Researcher: The target is an N-acetyltransferase from Bacillota: MEFIHEENRVYIKDEQGELLAEITFPKETDHVCIDHTWVSEKLQGQGIASKLVQEVLKQCKAENLKIRATCSYAKTWFEKHPKEQNWYL

The starting nanobody, numbered sequentially along its chain, is: EVQLVESGGGLVQAGGFLRLSCELRGSTLSSKTMAWFRQAPGKEREFVAGMYSKTSYAEFVKGRFTISRDNAKSTVYLQMSSLKPEDTAIYFCARSKYNYDHFDPEDFDYWGRGTQVTVSS

Predicted complex (target, then binder):
């Protein structure tokens, strides 16, 4: 499964180009805000949503950007991963 | 505390029907993410069907199973039809503490003991 990275979006497509999963994190002044996390029914139950948040975290660490979230999944993710709290607003 | 009690499993011939029930005890059913998972011998637990704001189904279900809830009875159902030998598994009901339409096993905090479904050819 290969993640496709854009400046403020990470996603997965199938061989036909159909979107399977995505996370969006618009840049605000000096941080990003995760505002949308979606996984298709085809990929449910495979841990893809957590992997998407981890990919955002990797990208933000490389760019020295902190993260906040309005998306409930991402908020919960950071609550459950206290080792990453230094990166979460 | 919170308990999930599954029932309705059994032996059925291919093409047959079963209705699984999952009674929630110790809390209200409404506003919580609920799901059915299954696990066949030697395989990992896999998502079958879930519900929070809308219903979601694994691809292998393909219109054969329906998840529903009855809040007055604190019960979630899995109506299974057109059963195949590949559907043979222990079926688990689960509830998340959280409210979103994501159904990864690691995000569920309460699990039933499971009910065996066996589909003979």
């Amino acid at each position: 499964m290969e993640f496709i990275h854009e400046e403020n979006r990470v996603y997965i497509k199938d061989e036909q180009g159909e979107l399977l999963a995505e996370i969006t994190f618009p840049k605000e002044t000096d941080h990003v805000c995760i505002d949308h996390t979606w996984v298709s029914e085809k990929l449910q139950g495979q841990g893809i949503a957590s992997k998407l948040v981890q990919e955002v975290l990797k990208q933000c660490k490389a760019e020295n950007l902190k993260i906040r979230a309005t998306c409930s999944y991402a908020k919960t993710w950071f609550e459950k991963h206290p080792k990453e709290q230094n990166w979460y607003l | 505390e919170v308990q999930l009690v599954e029932s309705g499993g059994g032996l059925v011939q291919a093409g047959g029907f079963l209705r699984l029930s999952c009674e929630l005890r110790g809390s209200t059913l409404s506003s919580k993410t609920m799901a059915w998972f299954r696990q066949a011998p030697g395989k990992e637990r896999e998502f079958v069907a879930g519900m929070y704001s809308k219903t979601s189904y694994a691809e292998f279900v393909k219109g054969r199973f329906t998840i529903s809830r009855d809040n007055a009875k604190s019960t979630v159902y899995l109506q299974m039809s057109s059963l195949k030998p590949e559907d043979t598994a222990i079926y688990f009901c689960a509830r998340s503490k959280y409210n979103y339409d994501h159904f990864d096993p690691e995000d569920f905090d309460y699990w039933g003991r499971g009910t065996q479904v066996t589909v003979s050819s």

Modeller: The structures here are computed, so every effect on binding is a prediction rather than a measurement.

Researcher: The first mutant changes CDR3 with tyrosine 98 to tryptophan, phenylalanine 103 to arginine and aspartate 104 to glutamate. Tyr98 rests against target Thr76 and Lys80, Phe103 against target Gln44, and Asp104 hydrogen-bonds to the backbone of target Gly45, Gln46 and Gly47. What happens?

Modeller: It is a far poorer predicted binder, with no reliable placement on the target. Three contacting residues change together, so none can be singled out.

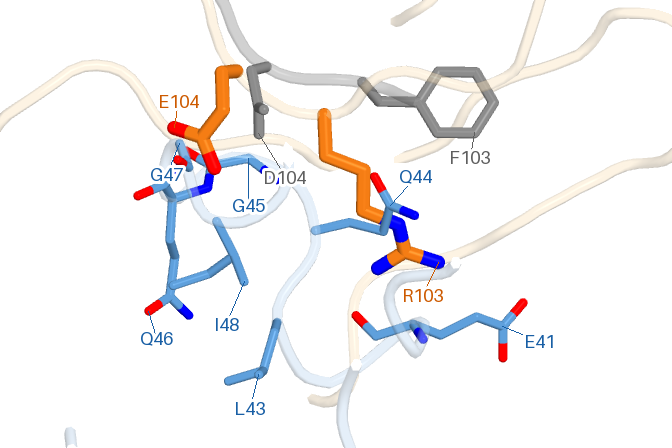
Aspartate 104 to glutamate and phenylalanine 103 to arginine, overlaid on the earlier pose near target Gln44 to Gly47, with old side chains gray, new ones orange and target residues blue. In every panel, a dashed line is a polar contact in that particular model; the description keeps to bonds found in a majority of the models.

Researcher: What about aspartate 104 to glutamate alone, against that same target loop?

Modeller: That is enough to make a far poorer predicted binder, with an uncertain pose. The charge is unchanged, so geometry probably matters: one extra methylene may carry the carboxylate past the backbone groups that aspartate reaches.

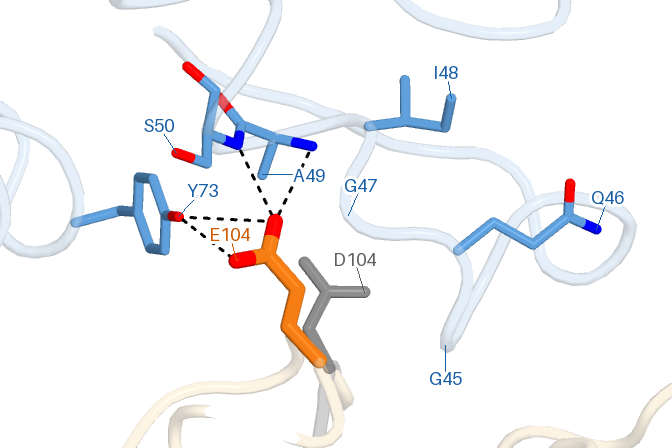
Aspartate 104 to glutamate, beside target Gly45, Gln46 and Gly47.

Researcher: Next come threonine 55 to asparagine, tyrosine 98 to aspartate and aspartate 104 to valine. Thr55, in CDR2, only grazes target Glu41.

Modeller: Again the result is a much poorer predicted binder, without a dependable pose. Valine's side chain cannot hydrogen-bond to the target loop, although the other substitutions may also contribute.

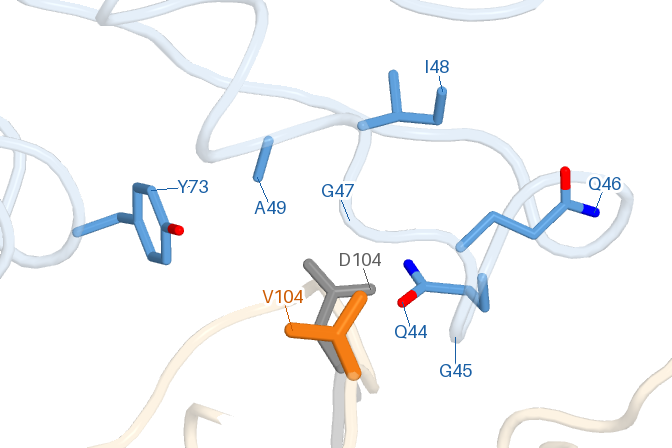
Aspartate 104 to valine, overlaid on the earlier pose near target Gly45 to Gly47.

Researcher: Take tyrosine 57 to lysine, histidine 102 to tyrosine and aspartate 104 to glutamine. Tyr57, in CDR2, bonds through its backbone to target Glu41. His102 bonds to the backbone of target Thr37 and nestles among Trp38, Val39, Ala49 and Tyr73.

Modeller: This combination is a far poorer predicted binder and finds no convincing pose. Tyrosine may crowd histidine's niche, and glutamine lacks aspartate's charge, but their effects cannot be separated.

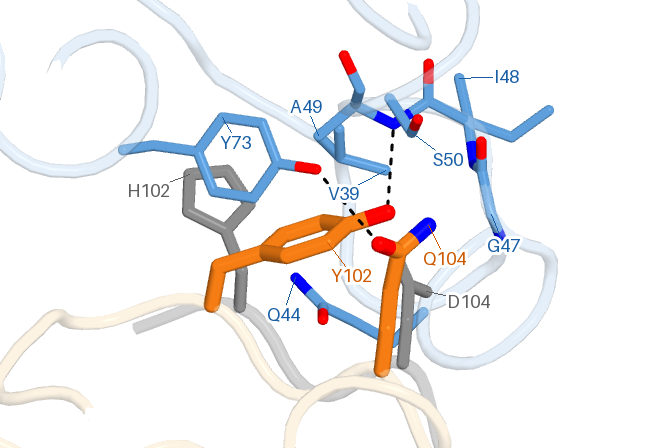
Histidine 102 to tyrosine and aspartate 104 to glutamine, near target Val39, Gly47, Ala49 and Tyr73.

Researcher: And tyrosine 57 to aspartate by itself, at that backbone contact with target Glu41?

Modeller: It is a poorer predicted binder. Asp57 puts a negative charge near target Glu41, and His102 loses its bond to the target Thr37 backbone. Repulsion may add to the cost of removing the ring.

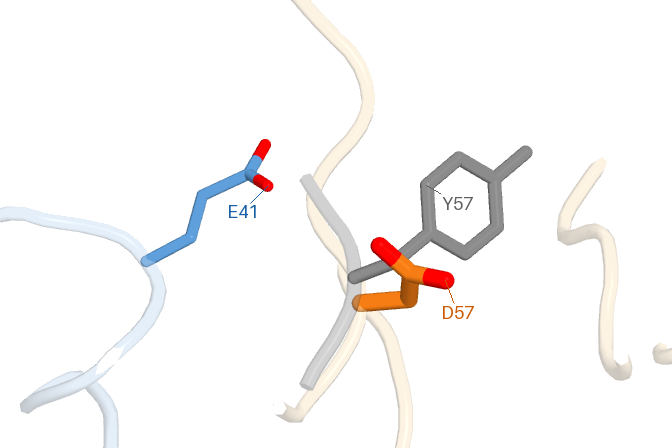
Tyrosine 57 to aspartate, beside target Glu41.

Researcher: What does tyrosine 100 to phenylalanine do? This CDR3 ring lies against Tyr73 and Thr76 on a target helix.

Modeller: It gives a better predicted binder and becomes the current lead. Phe100 keeps the contact with target Tyr73. Tyr98 gains a hydrogen bond to target Glu79, the Asn99 backbone gains one to target Ser72, and His102 now bonds to target Thr37 itself instead of its backbone. Asp107 loses a salt bridge with target Lys80. Dropping the hydroxyl may let CDR3 settle more comfortably against the helix.

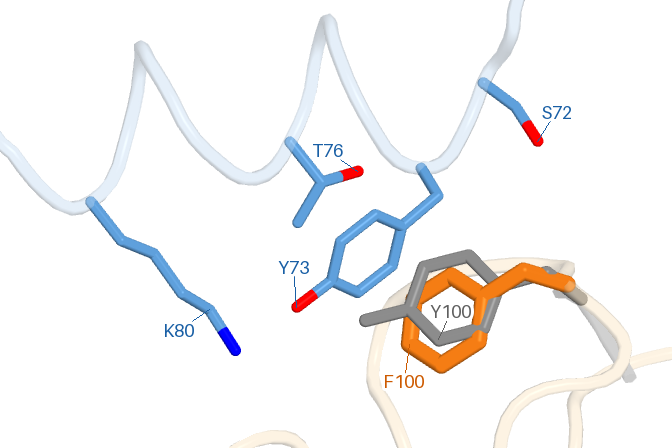
Tyrosine 100 to phenylalanine, near target Ser72, Tyr73 and Thr76.

Researcher: On that lead, consider tyrosine 98 to serine. The tyrosine touches target Thr76, Glu79 and Lys80.

Modeller: The mutant is a far poorer predicted binder, with no trustworthy placement. Serine keeps a hydroxyl but probably lacks both the reach and the packing surface of the ring.

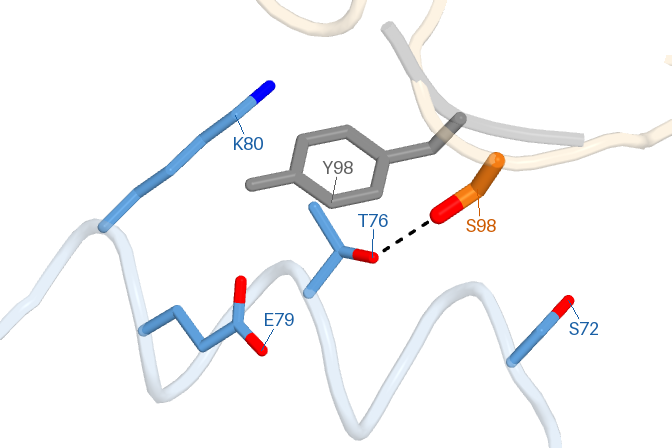
Tyrosine 98 to serine, near target Thr76, Glu79 and Lys80.

Researcher: How about threonine 55 to isoleucine, phenylalanine 103 to methionine and aspartate 104 to tryptophan? Thr55 brushes target Glu41, Phe103 makes backbone bonds to target Gln44 and Gly45, and Asp104 holds the same loop.

Modeller: Together they make a much poorer predicted binder whose pose is unresolved. Tryptophan seems ill suited to replace a compact carboxylate, though its effect is not isolated.

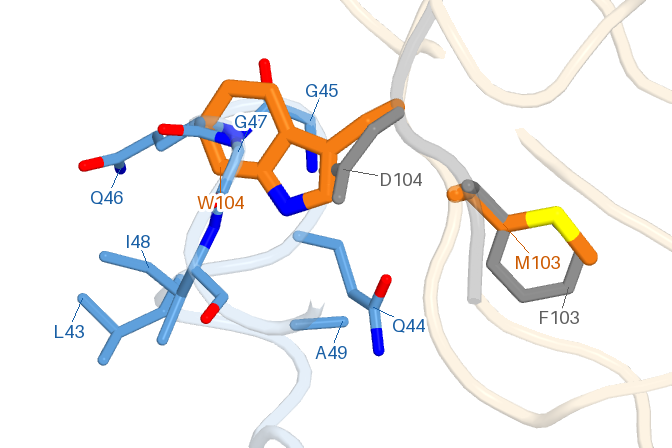
Aspartate 104 to tryptophan and phenylalanine 103 to methionine, overlaid on the earlier pose near target Gln44 to Gly47.

Researcher: Ser56, in CDR2, sits against target Glu41. What comes of serine 56 to lysine?

Modeller: Despite the opposite charges, it is a far poorer predicted binder, and no credible pose emerges. The position may have room only for a compact side chain.

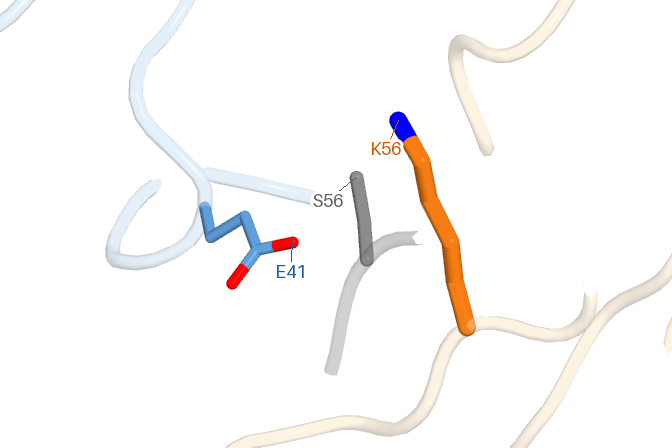
Serine 56 to lysine, beside target Glu41.

Researcher: Now take serine 31 to aspartate in CDR1, with lysine 54 to serine and serine 56 to proline in CDR2. Only Ser56 has a steady contact, with target Glu41.

Modeller: This is a better predicted binder, and all three substitutions enter the current lead. Pro56 presses against target Glu41 and Gln44, and framework Phe47 gains contact with target Gly45. Proline may stiffen CDR2 usefully. Asp31 and Ser54 make no lasting contact, but could still share the credit.

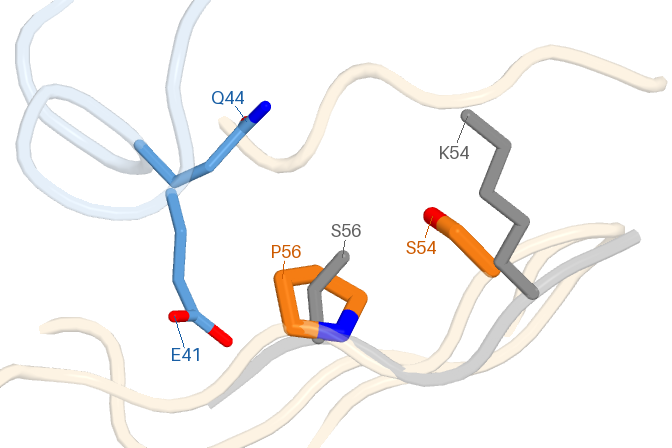
Serine 56 to proline and lysine 54 to serine, with target Glu41 and Gln44.

Researcher: What about tyrosine 57 to glutamate, where the backbone bonds to target Glu41?

Modeller: A far poorer predicted binder results, with no settled pose. As with aspartate, it removes the ring and introduces a charge that may repel target Glu41.

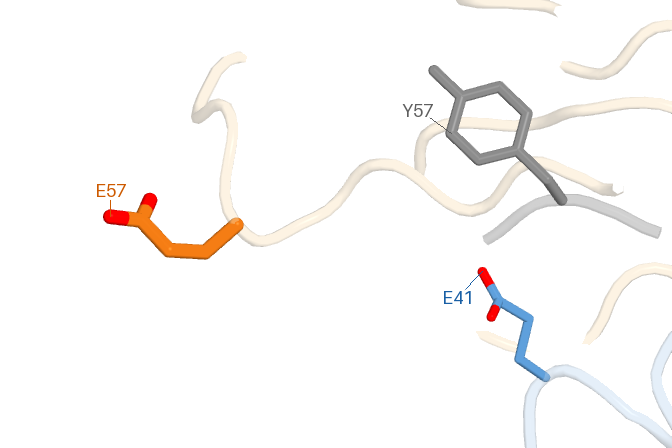
Tyrosine 57 to glutamate, overlaid on the earlier pose beside target Glu41.

Researcher: And tyrosine 98 to methionine? In the current lead, that tyrosine leans on target Thr76 and Lys80.

Modeller: It too is a far poorer predicted binder that cannot be placed reliably. Taken with serine, this suggests that neither a hydroxyl nor flexible hydrophobic bulk replaces the flat phenol ring.

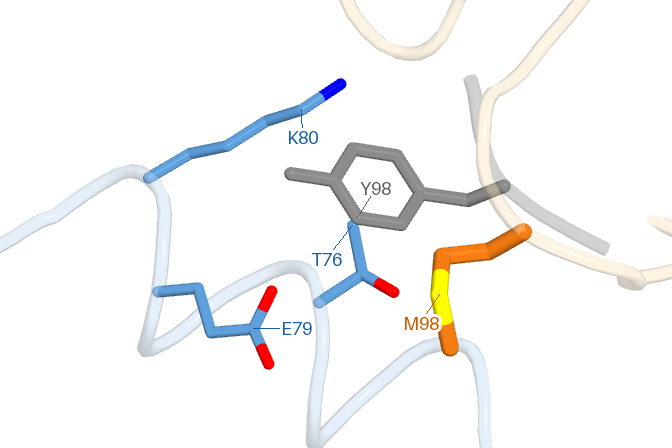
Tyrosine 98 to methionine, near target Thr76, Glu79 and Lys80.

Researcher: Suppose we combine tyrosine 57 to arginine, tyrosine 98 to phenylalanine and asparagine 99 to leucine. The tyrosines contact the target as before, and the Asn99 backbone bonds to target Ser72.

Modeller: That makes a much poorer predicted binder, lacking a clear pose. With two other substitutions present, it does not show whether Tyr98 needs its hydroxyl.

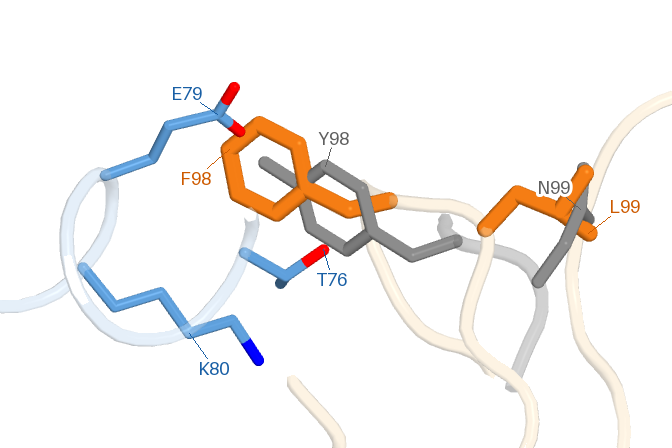
Tyrosine 98 to phenylalanine and asparagine 99 to leucine, near target Thr76, Glu79 and Lys80.

Researcher: Next are tyrosine 98 to glutamine, phenylalanine 100 to tyrosine and aspartate 101 to threonine. Both rings touch target Thr76, Phe100 also meets target Tyr73, and Asp101 just skims target Gln44.

Modeller: The mutant is a far poorer predicted binder, and its placement is uncertain. It removes the ring at 98 and undoes the earlier gain at 100, and both plausibly contribute.

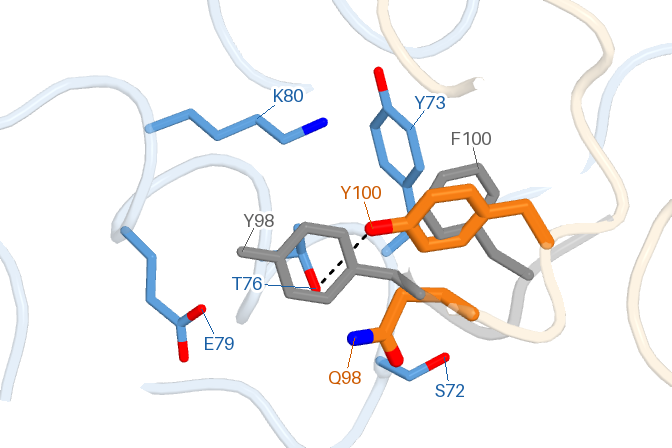
Phenylalanine 100 to tyrosine and tyrosine 98 to glutamine, near target Tyr73, Thr76 and Lys80.

Researcher: What of proline 56 to lysine, histidine 102 to threonine and aspartate 104 to tyrosine? Pro56 touches target Glu41 and Gln44, His102 fills the niche by target Thr37, and Asp104 holds the glycine-rich target loop.

Modeller: Here too we get a far poorer predicted binder with no firm pose. Lysine at 56 and replacing Asp104 have each been costly alone, so this says little about His102.

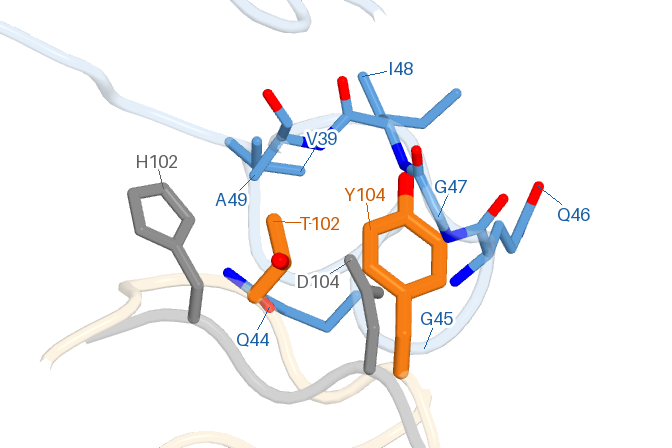
Aspartate 104 to tyrosine and histidine 102 to threonine, overlaid on the earlier pose near target Val39, Gly45 and Ala49.

Researcher: How does phenylalanine 103 to arginine fare alone? Phe103 lies against target Gln44 and bonds through its backbone to target Gln44 and Gly45.

Modeller: It is a much poorer predicted binder, without a convincing pose. Arginine could make the same backbone bonds, so the ring probably supplies packing or holds CDR3 in shape.

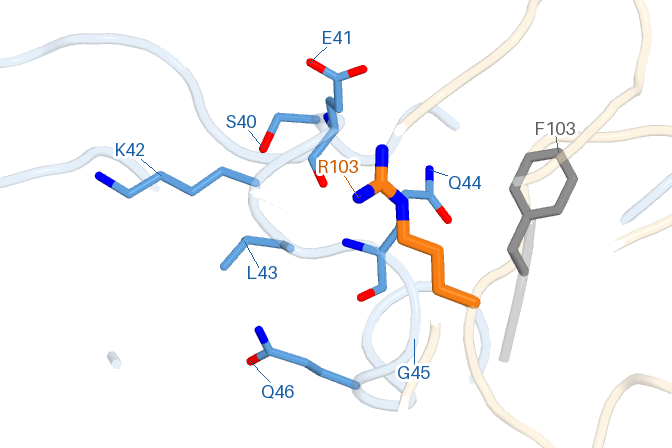
Phenylalanine 103 to arginine, overlaid on the earlier pose near target Glu41, Gln44 and Gly45.

Researcher: And phenylalanine 100 to methionine, where the ring meets target Tyr73 and Thr76?

Modeller: Methionine yields a far poorer predicted binder with no dependable placement. Both tyrosine and phenylalanine support a pose here, which suggests that aromatic shape matters beyond hydrophobicity.

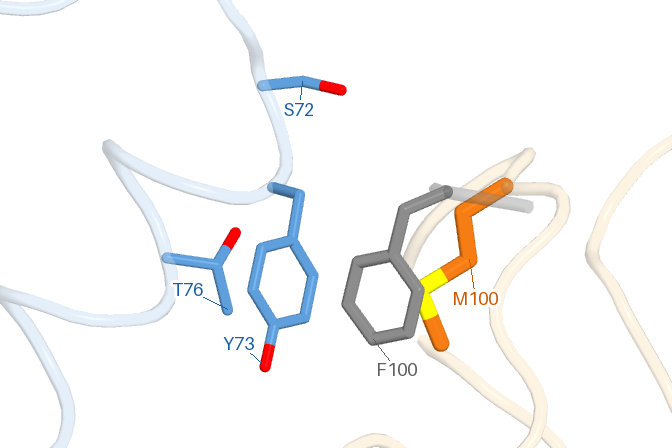
Phenylalanine 100 to methionine, near target Ser72, Tyr73 and Thr76.

Researcher: What about tyrosine 57 to asparagine, again at the backbone bond to target Glu41?

Modeller: This is also a far poorer predicted binder, with an unresolved pose. Asparagine is neutral, so repulsion cannot explain every loss here. The ring may support CDR2, though the contacts do not show how.

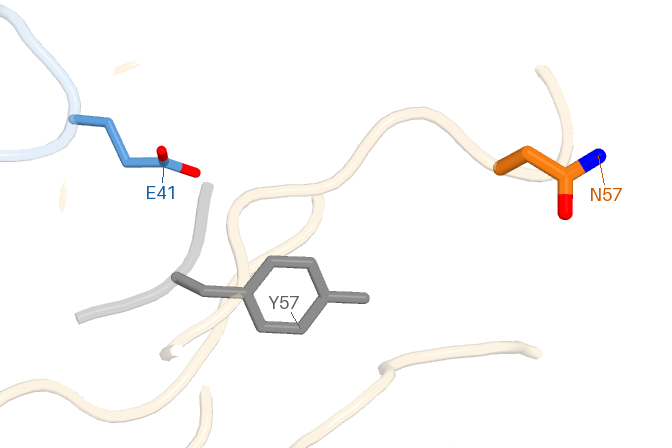
Tyrosine 57 to asparagine, overlaid on the earlier pose beside target Glu41.

Researcher: Consider phenylalanine 108 to leucine. This CDR3 residue has no steady contact with the target.

Modeller: It makes a better predicted binder and becomes the current lead. Leu108 has no lasting target contact either, but framework Phe37 now rests against target Gly45. The smaller side chain may let CDR3 and the framework settle differently, an indirect effect that remains an inference.

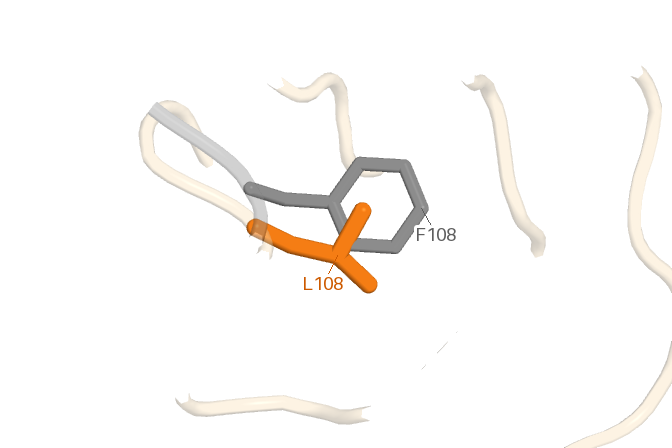
Phenylalanine 108 to leucine, with no target residue close enough to be drawn.

Researcher: Which design is best overall?

Modeller: That one, a far better predicted binder than the start, with a confidently modelled interface. It carries serine 31 to aspartate, lysine 54 to serine, serine 56 to proline, tyrosine 100 to phenylalanine and phenylalanine 108 to leucine: EVQLVESGGGLVQAGGFLRLSCELRGSTLSDKTMAWFRQAPGKEREFVAGMYSSTPYAEFVKGRFTISRDNAKSTVYLQMSSLKPEDTAIYFCARSKYNFDHFDPEDLDYWGRGTQVTVSS

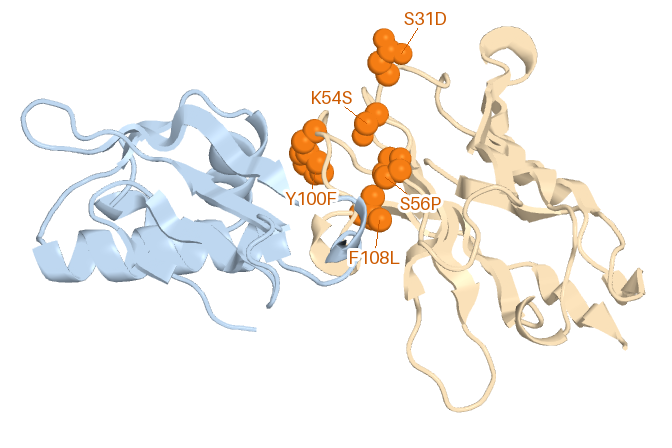
The whole final complex, with the target pale blue, the binder pale orange and side chains that differ from the start as orange spheres.

Researcher: So what does this target want from a binder?

Modeller: The predictions favor a short carboxylate, Asp104, against the backbone of target Gly45 to Gly47, with Phe103, Pro105 and framework Phe37 and Phe47 packed around target Gln44 and Gly45. Along the target helix from Ser72 to Lys80, they favor aromatic rings: tyrosine at 98 and phenylalanine at 100. His102 fills the niche by target Thr37, though it is never changed alone. Near target Glu41, they favor tyrosine at 57 and a compact residue at 56, proline in the best design.

Polar contacts complete the modelled interface, pairing binder Lys62, Glu106, Asp107 and Asp109 with target Glu41, Ser50, Tyr73 and Lys80 respectively. The predictions argue against lengthening Asp104, placing lysine at 56, or trading the rings at 57, 98, 100 and 103 for non-aromatic side chains.